# A Minibinder at the Strand Edge of a DUF4279 Protein

The target, a DUF4279 domain-containing protein from Eubacteriales: MDKTNIKVDFRIVGDNFEPSDITSKLSLTPTSAWKKGDKFTRREKNLEKKYSCWRISTGYEESVDIVLQLNKIINILNDKKAILQDLKKVYSFDYRIDAVINIENGEAPALYIESEIIKFANDIGAELDFDLYILS

The starting design, a minibinder of 67 residues: RTSSETIEFETEGFPDSLDDDRYDDRINRYFRITINEAIKRVPDVRRLRFTIKFVGNGAKISVRVER

Backbone model:
Amino acid sequence: MDKTNIKVDFRIVGDNFEPSDITSKLSLTPTSAWKKGDKFTRREKNLEKKYSCWRISTGYEESVDIVLQLNKIINILNDKKAILQDLKKVYSFDYRIDAVINIENGEAPALYIESEIIKFANDIGAELDFDLYILS
Amino acid sequence: RTSSETIEFETEGFPDSLDDDRYDDRINRYFRITINEAIKRVPDVRRLRFTIKFVGNGAKISVRVER
């Protein structure tokens, strides 16, 4: 149904790394992962992944507050902070926390970022990204 | 016709301590003010993207807008 909805992802993105190494080191199963050079088809075109990615996602959920989805991701990662910090010393990759906010019928969700979310992102050096689509 | 504007801020002093309530107020104030200013500058906004990148003891905040 067409209510305001939010998806939050945590992504590890880099030029070339083995996503299975990340899965093993974090003991977390990703929602999706790929390695640079992996082949896929989109709109009848044969394409290759341009970078490696390891991703966990809430999926799209009806929501009135971005904190709900952000906290789902942070709760999954809460005991992995030290490992994430150590991995960044060894690998040349970036961390991203990406929120996609689809605003339906002018019903914007609460957009206040809780201090725990800001601290977690800062502690692991993750970028926070909020992508707002105004749909109707 | 797609347009993109980047508005950058630098916030100082990310917390050594979670007790600094003023810190999250500053980030959230920039979040709200930047979104509101972007909407004012670019009528008929269809997409707005707000990014926070932590740099040293501060942050780089950027906003991109599309029609």

The site has two neighboring parts. A target strand ending at Ile134 offers backbone hydrogen bonds to the binder's second strand. Beside it, the target's Leu111–Ile113 loop and the helix bearing Ser115, Ile118, Lys119, Ala121 and Asn122 face the binder's first helix and the end of that second strand.

All structures and binding outcomes here come from computation, and none from experiment. Each variant is made from the running best, initially the starting design, and compared with it. Mutations are always in the binder, and residues numbered 96 or higher belong to the target.

## 1. Phe14Ile

Phe14 lies in a binder loop and has no steady contact with the target. Set against the starting design, Phe14Ile shows no predicted change in affinity. Isoleucine also stays clear of the target, so trading a ring for a branched hydrophobic chain probably leaves the interface undisturbed. The starting design remains the running best.

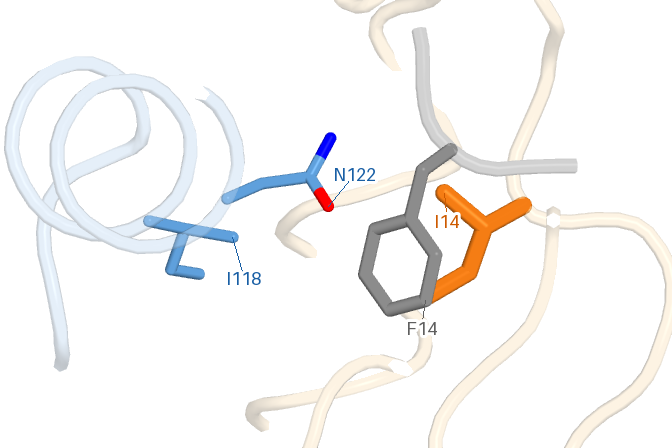
Phe14Ile with target residues Ile118 and Asn122, showing the old side chain in gray, the new one in orange and the target's residues in blue. The close-ups each come from a single predicted structure, whose polar contacts are dashed; some don't hold up in repeat predictions, and the text doesn't count them.

## 2. Phe50Tyr

Phe50, in the binder's second strand, meets target Phe130 through both backbone hydrogen bonding and side-chain packing. After Phe50Tyr, the binder is expected to bind as before. Tyrosine keeps both interactions, although binder Asp25 loses its hydrogen bond to Tyr112. The ring appears to do the same work with or without a hydroxyl, and Phe50 stays.

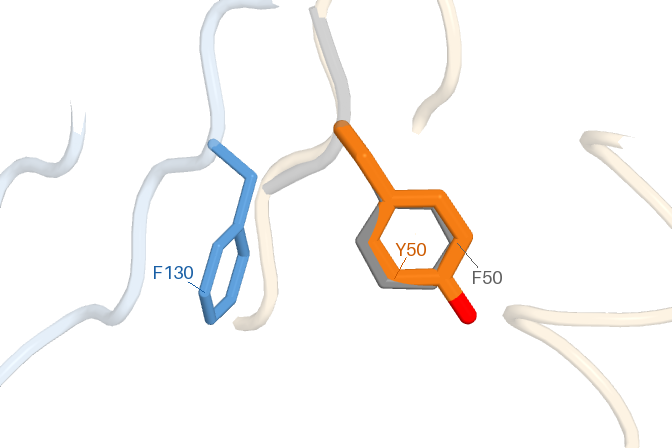
Phe50Tyr with target residue Phe130.

## 3. Arg47His

Arg47, on the same strand, forms a salt bridge with target Asp131 and both hydrogen-bonds to and lies against Tyr133. For the Arg47His variant, the interface is predicted to bind no differently. Histidine hydrogen-bonds to Asp131 and still rests on Tyr133. A polar group able to cover the tyrosine seems sufficient, even without the salt bridge. The mutation is not kept.

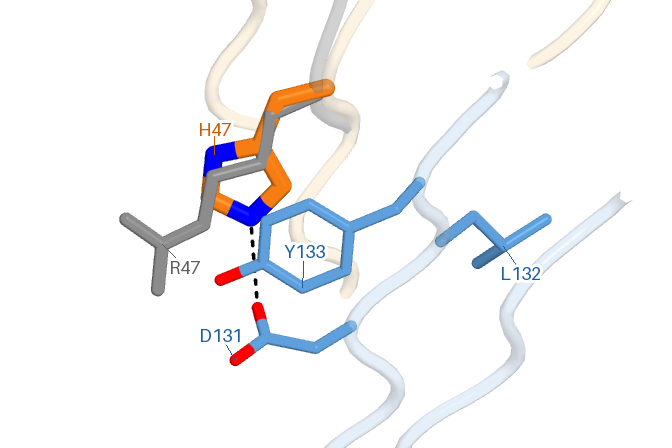
Arg47His with target residues Asp131, Leu132 and Tyr133.

## 4. Phe54Met

Phe54, at the end of the second strand, nestles among Ile118, Ala121 and Asn122 of the target helix and Leu128 of the target strand. If we introduce Phe54Met, the prediction is much looser binding. The binder no longer adopts a reliable placement, so no new contacts can be described. Methionine is hydrophobic but slender and flexible, and probably cannot fill this hollow as a rigid ring does. Phe54 stays.

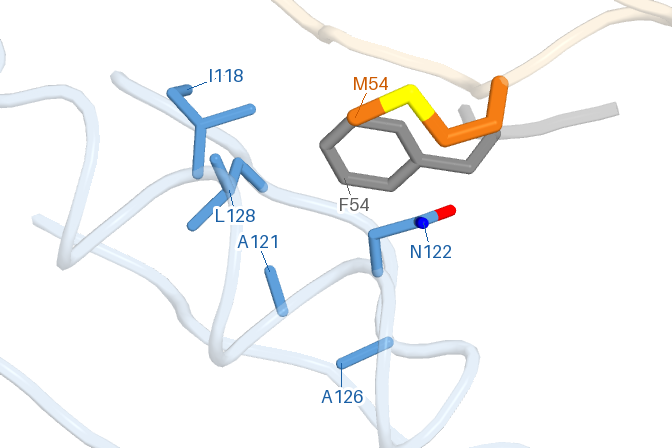
Phe54Met with target residues Ile118, Ala121, Asn122, Ala126 and Leu128.

## 5. Tyr23Arg/Phe54Leu

Tyr23, in the binder's first helix, leans on target Ile118, which Phe54 also touches along with Ala121, Asn122 and Leu128. Tyr23Arg/Phe54Leu brings a predicted loss in affinity. Arginine finds no lasting partner, and leucine reaches only Ile118 and Asn122. Nearby, binder Ile52 shifts from Leu128 to Phe130. Thinner hydrophobic cover is a plausible cause, but the two mutations cannot be judged separately. Neither is kept.

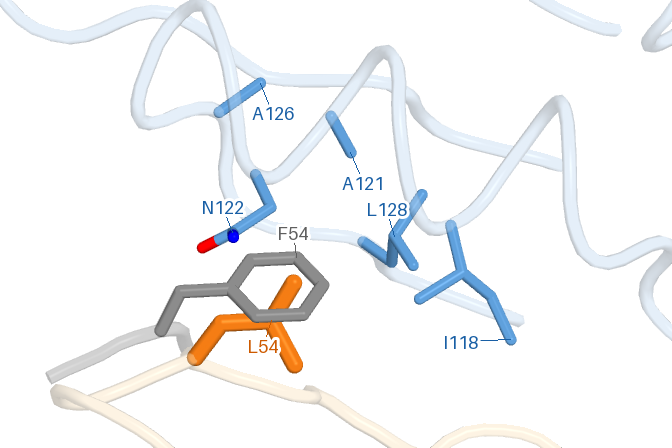
Phe54Leu with target residues Ile118, Ala121, Asn122, Ala126 and Leu128.

## 6. Ile52Thr

Ile52 pairs its backbone with target Leu128 and sets its side chain against the same residue. After Ile52Thr, the binder is predicted to bind more loosely. The backbone pairing survives but the side-chain contact goes, and new contacts from binder Asp24 to Tyr112 and Ser115 do not compensate. Threonine shares isoleucine's branching, so the cost probably comes from its smaller size and greater polarity. Ile52 stays.

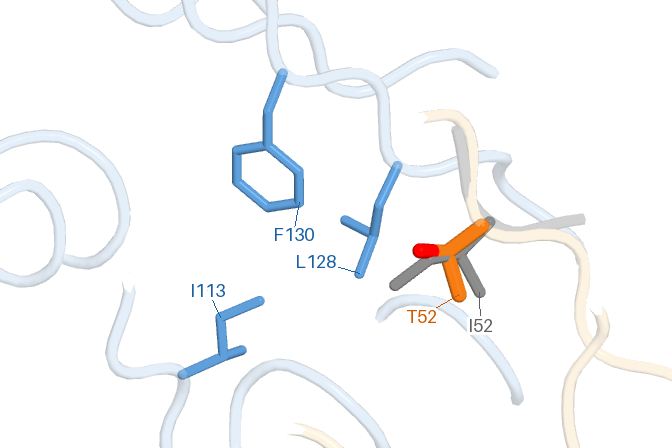
Ile52Thr with target residues Ile113, Leu128 and Phe130.

## 7. Leu18Met/Phe54Leu

Leu18, in a binder loop, touches target Lys119, while Phe54 occupies the hollow between Ile118 and Leu128. For Leu18Met/Phe54Leu, the modelled interface binds far worse. No dependable arrangement of the complex emerges. Loss of the Phe54 ring would fit the earlier results, although Leu18Met may contribute too. The running best is unchanged.

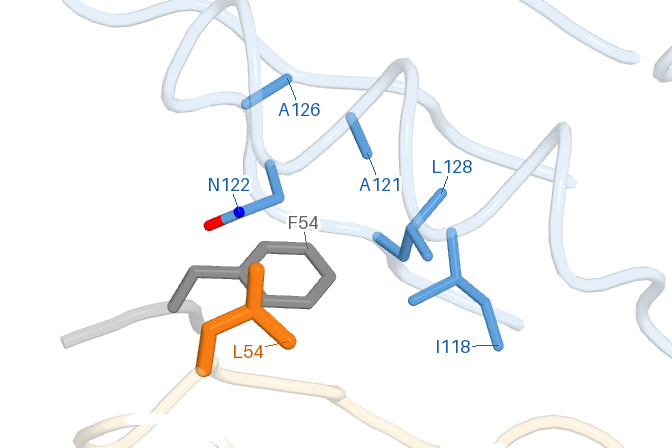
Phe54Leu with target residues Ile118, Ala121, Asn122, Ala126 and Leu128.

## 8. Ile7Val/Phe31Leu

Ile7, in the binder's first strand, makes no steady target contact. Phe31, in the first helix, presses against target Leu111, Ile113 and Phe130. With Ile7Val/Phe31Leu introduced, we expect tighter binding.

Val7 remains away from the target, Leu31 only grazes Ile113, and binder Asp25 loses its hydrogen bond to Tyr112. These contacts do not explain the gain. Smaller side chains might let the helix and strand settle more comfortably, but neither mutation is tested alone. The pair becomes the running best.

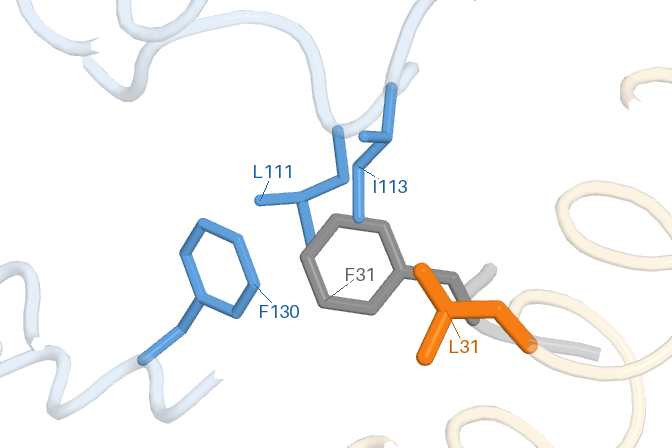
Phe31Leu with target residues Leu111, Ile113 and Phe130.

## 9. Ile52Leu/Phe54Lys

Ile52 and Phe54 both touch target Leu128, and Phe54 also reaches Ile118, Ala121 and Asn122. Ile52Leu/Phe54Lys gives a large predicted loss in affinity. Leu52 preserves the backbone pairing and the packing with Leu128, whereas Lys54 retains only Asn122. That points to the lysine, whose charged tip is ill suited to a mostly nonpolar hollow, though the pair does not isolate it. Both mutations are dropped.

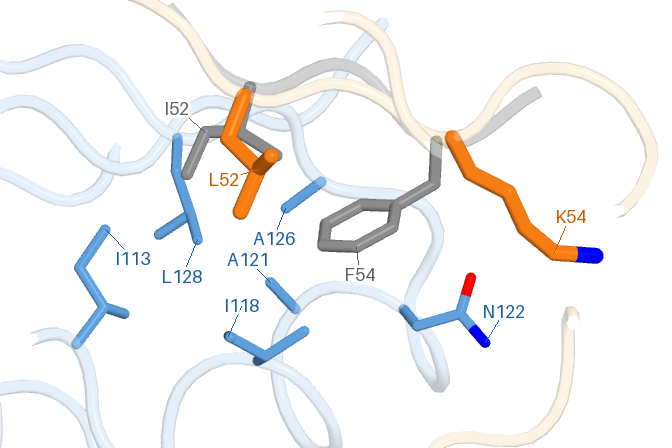
Ile52Leu/Phe54Lys with target residues Ile113, Ile118, Ala121, Asn122, Ala126 and Leu128.

## 10. Asp25Glu

In the running best, Asp25 of the first helix only brushes target Tyr112. After Asp25Glu, the binder is predicted to bind much as it did. Glutamate makes the same marginal contact, so extending the acid by a methylene seems to offer nothing at this rim of the interface. Asp25 is retained.

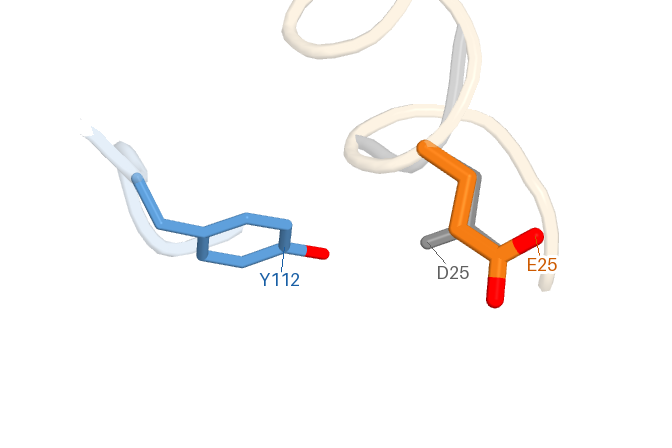
Asp25Glu with target residue Tyr112.

## 11. Asn28Phe/Phe54Trp

Asn28, in the first helix, lies against target Tyr112 and Ile113 and hydrogen-bonds to the Ile113 backbone. Phe54 spans the hollow from Ile118 to Leu128. For Asn28Phe/Phe54Trp, the interface is computed to bind far worse.

Phe28 touches Leu111 and Tyr112 but cannot supply the side-chain hydrogen bond. Trp54 keeps Ala121 and Asn122, reaches Gly125 and hydrogen-bonds to the Ala126 backbone, but leaves Ile118 and Leu128. The larger ring may not fit the hollow, though either mutation could account for the loss. Neither is kept.

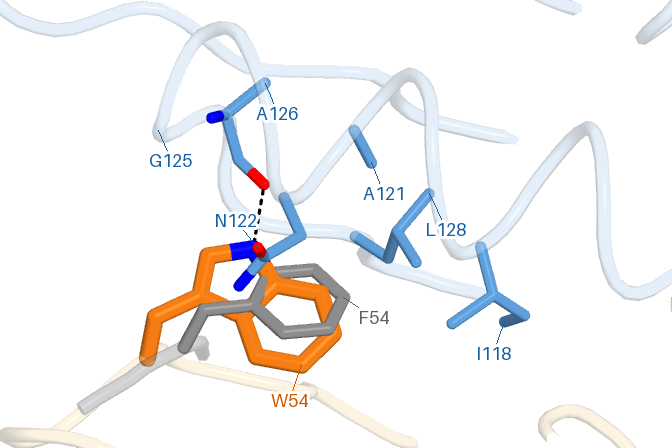
Phe54Trp with target residues Ile118, Ala121, Asn122, Gly125, Ala126 and Leu128.

## 12. Leu48Glu/Phe50Met

Leu48 and Phe50 pair their backbones with target Leu132 and Phe130, respectively. In the running best, both side chains touch Leu132, and Phe50 also contacts Leu111 and Phe130. If we introduce Leu48Glu/Phe50Met, the models show looser binding.

Backbone pairing persists, but Glu48 leaves the Leu132 side chain and Met50 touches only Phe130. Binder Leu31 and Ile35 pick up Leu111 without making good the loss. Together the mutations probably uncover a hydrophobic patch and place a charge beside it. Both are dropped.

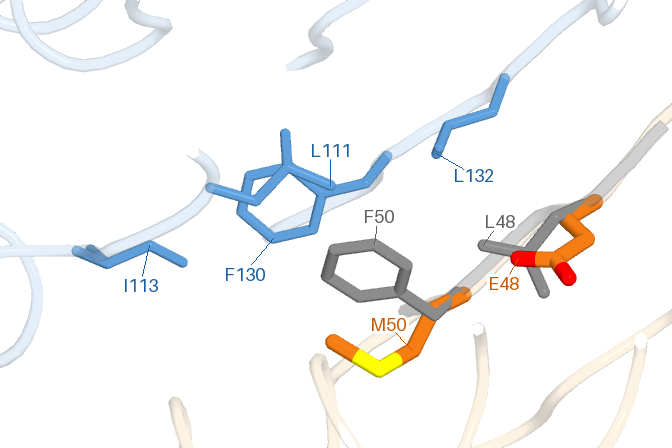
Leu48Glu/Phe50Met with target residues Leu111, Ile113, Phe130 and Leu132.

## 13. Asp24Ala

Asp24, in the first helix, hydrogen-bonds to target Tyr112 and sits against Ser115. Asp24Ala yields a large predicted gain in affinity.

Alanine gives up the hydrogen bond but stays against Ser115. Around it, binder Asp21 now hydrogen-bonds to Ser115, Asp25 regains its bond to Tyr112, and Asp20 replaces Leu18 against Lys119. Farther off, binder Thr51 loses a hydrogen bond to Asp129. A small, helix-favoring residue may let the helix seat better while avoiding the cost of stripping water from a carboxylate. Asp24Ala joins Ile7Val/Phe31Leu in the running best.

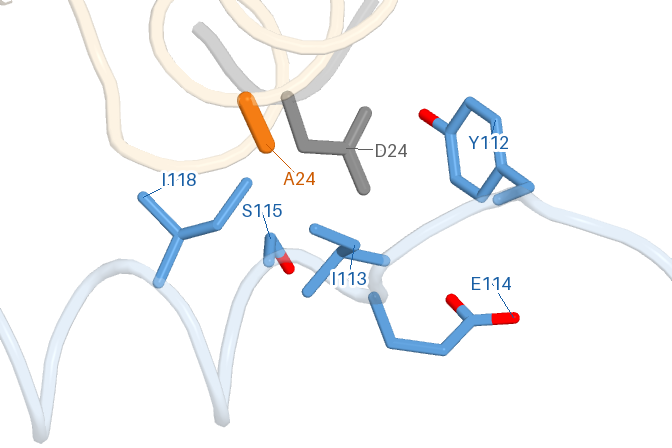
Asp24Ala with target residues Tyr112, Ile113, Glu114, Ser115 and Ile118.

## 14. Asp20Leu

Asp20, near the start of the first helix, now rests against target Lys119. After Asp20Leu, the binder is expected to bind more loosely. Leucine touches Ser115 as well as Lys119, so broader contact is not enough. An acid may suit both the nearby lysine and the helix's amino end better than a hydrocarbon does, although no salt bridge is seen. Asp20 stays.

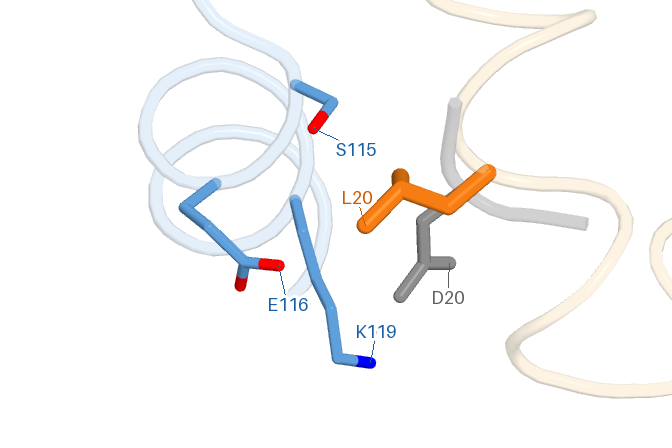
Asp20Leu with target residues Ser115, Glu116 and Lys119.

## 15. Val45Leu

Val45, in the loop leading into the second strand, has only glancing contact with target Ile134. For Val45Leu, the interface is predicted to bind far worse. Leucine makes fuller contact with Ile134, while binder Asp20 leaves Lys119 and contacts around target Asp129 rearrange. These changes do not readily explain so large a loss, though the longer side chain may nudge the binder out of alignment. Val45 stays.

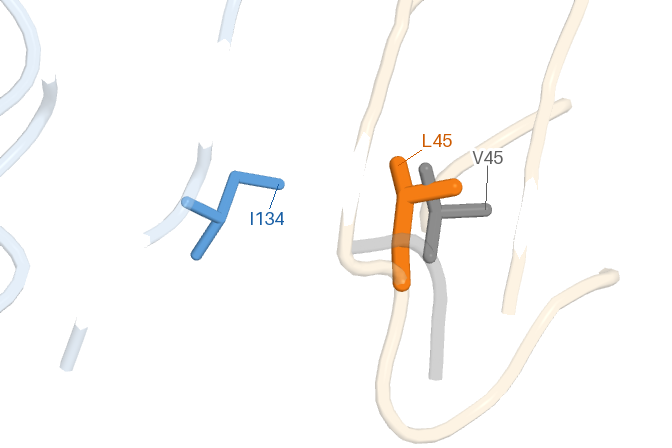
Val45Leu with target residue Ile134.

## 16. Asn28Ser

Asn28 contacts target Tyr112 and Ile113 and hydrogen-bonds to the Ile113 backbone. With Asn28Ser, the expectation is much looser binding. Serine keeps the hydrogen bond and the Tyr112 contact but no longer lies against Ile113. Binder Phe50 also leaves Leu132, and Asp20 leaves Lys119, although Ile35 and Val45 gain contacts. Asparagine's value probably lies in providing reach and a hydrogen bond together. It is retained.

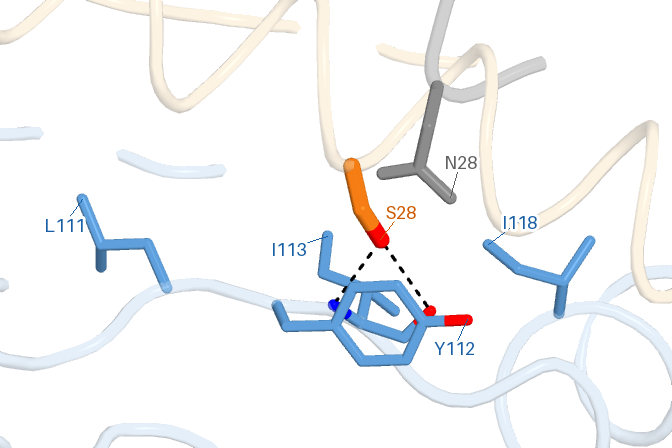
Asn28Ser with target residues Leu111, Tyr112, Ile113 and Ile118.

## 17. Asn28Ser/Arg32Asn

Asn28 holds the target loop at Tyr112 and Ile113, while Arg32, a helical turn away, has no steady target partner. Asn28Ser/Arg32Asn shows a large predicted loss in affinity.

Ser28 again keeps its hydrogen bond but loses packing with Ile113. Asn32 touches Leu111 and hydrogen-bonds to its backbone, and binder Leu31 and Ile35 also meet Leu111, while Ile27 leaves Ile118 and Asp20 leaves Lys119. Since Asn28Ser alone is predicted to be very costly, the added grip on the loop apparently fails to rescue it. Neither mutation is kept.

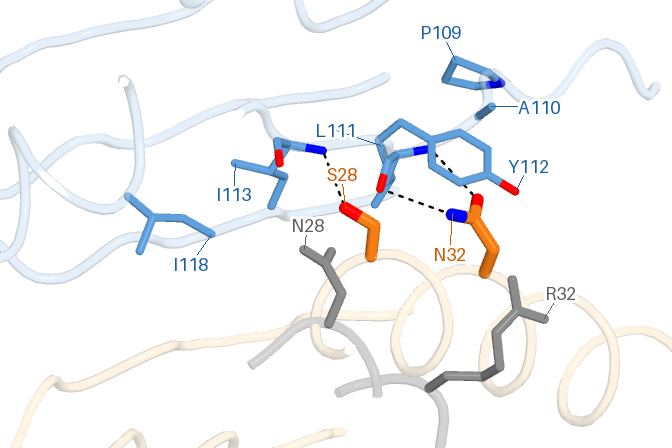
Asn28Ser/Arg32Asn with target residues Pro109, Ala110, Leu111, Tyr112, Ile113 and Ile118.

## The final design and what the target asks of a binder

The best design overall is Ile7Val/Asp24Ala/Phe31Leu. It has a confidently modelled interface and is predicted to bind far better than the starting design.

Its sequence: RTSSETVEFETEGFPDSLDDDRYADRINRYLRITINEAIKRVPDVRRLRFTIKFVGNGAKISVRVER

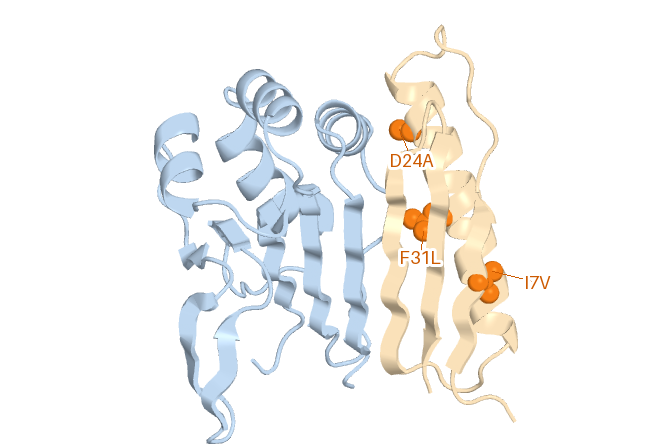
The final complex, with the target in pale blue, the binder in pale orange and the side chains that differ from the start as orange spheres.

The predictions favor a binder strand that pairs through positions 46, 48, 50 and 52 with target Ile134, Leu132, Phe130 and Leu128, supported by hydrophobic side chains. Leucine at 48, phenylalanine or tyrosine at 50, and isoleucine at 52 suit this face. Phenylalanine at 54 joins the target's strand to its helix, and every variant replacing it fares worse, whether with a smaller, larger or charged residue. On the strand's other face, arginine or histidine at 47 serves against Asp131 and Tyr133.

Along the binder helix, the models prefer alanine at 24 against Ser115, aspartate at 20 near Lys119, and asparagine at 28 to grip Ile113. Tyr23 and Ile27 cover Ile118, and leucine at 31 is favored in combination with valine at 7. Positions 14 and 25 tolerate the conservative changes tried.

The predictions disfavor polar residues on the strand's hydrophobic face, a shortened side chain at 28, and leucine at 20 or 45. Against this target, a well-fitting side chain appears to matter more than an added contact.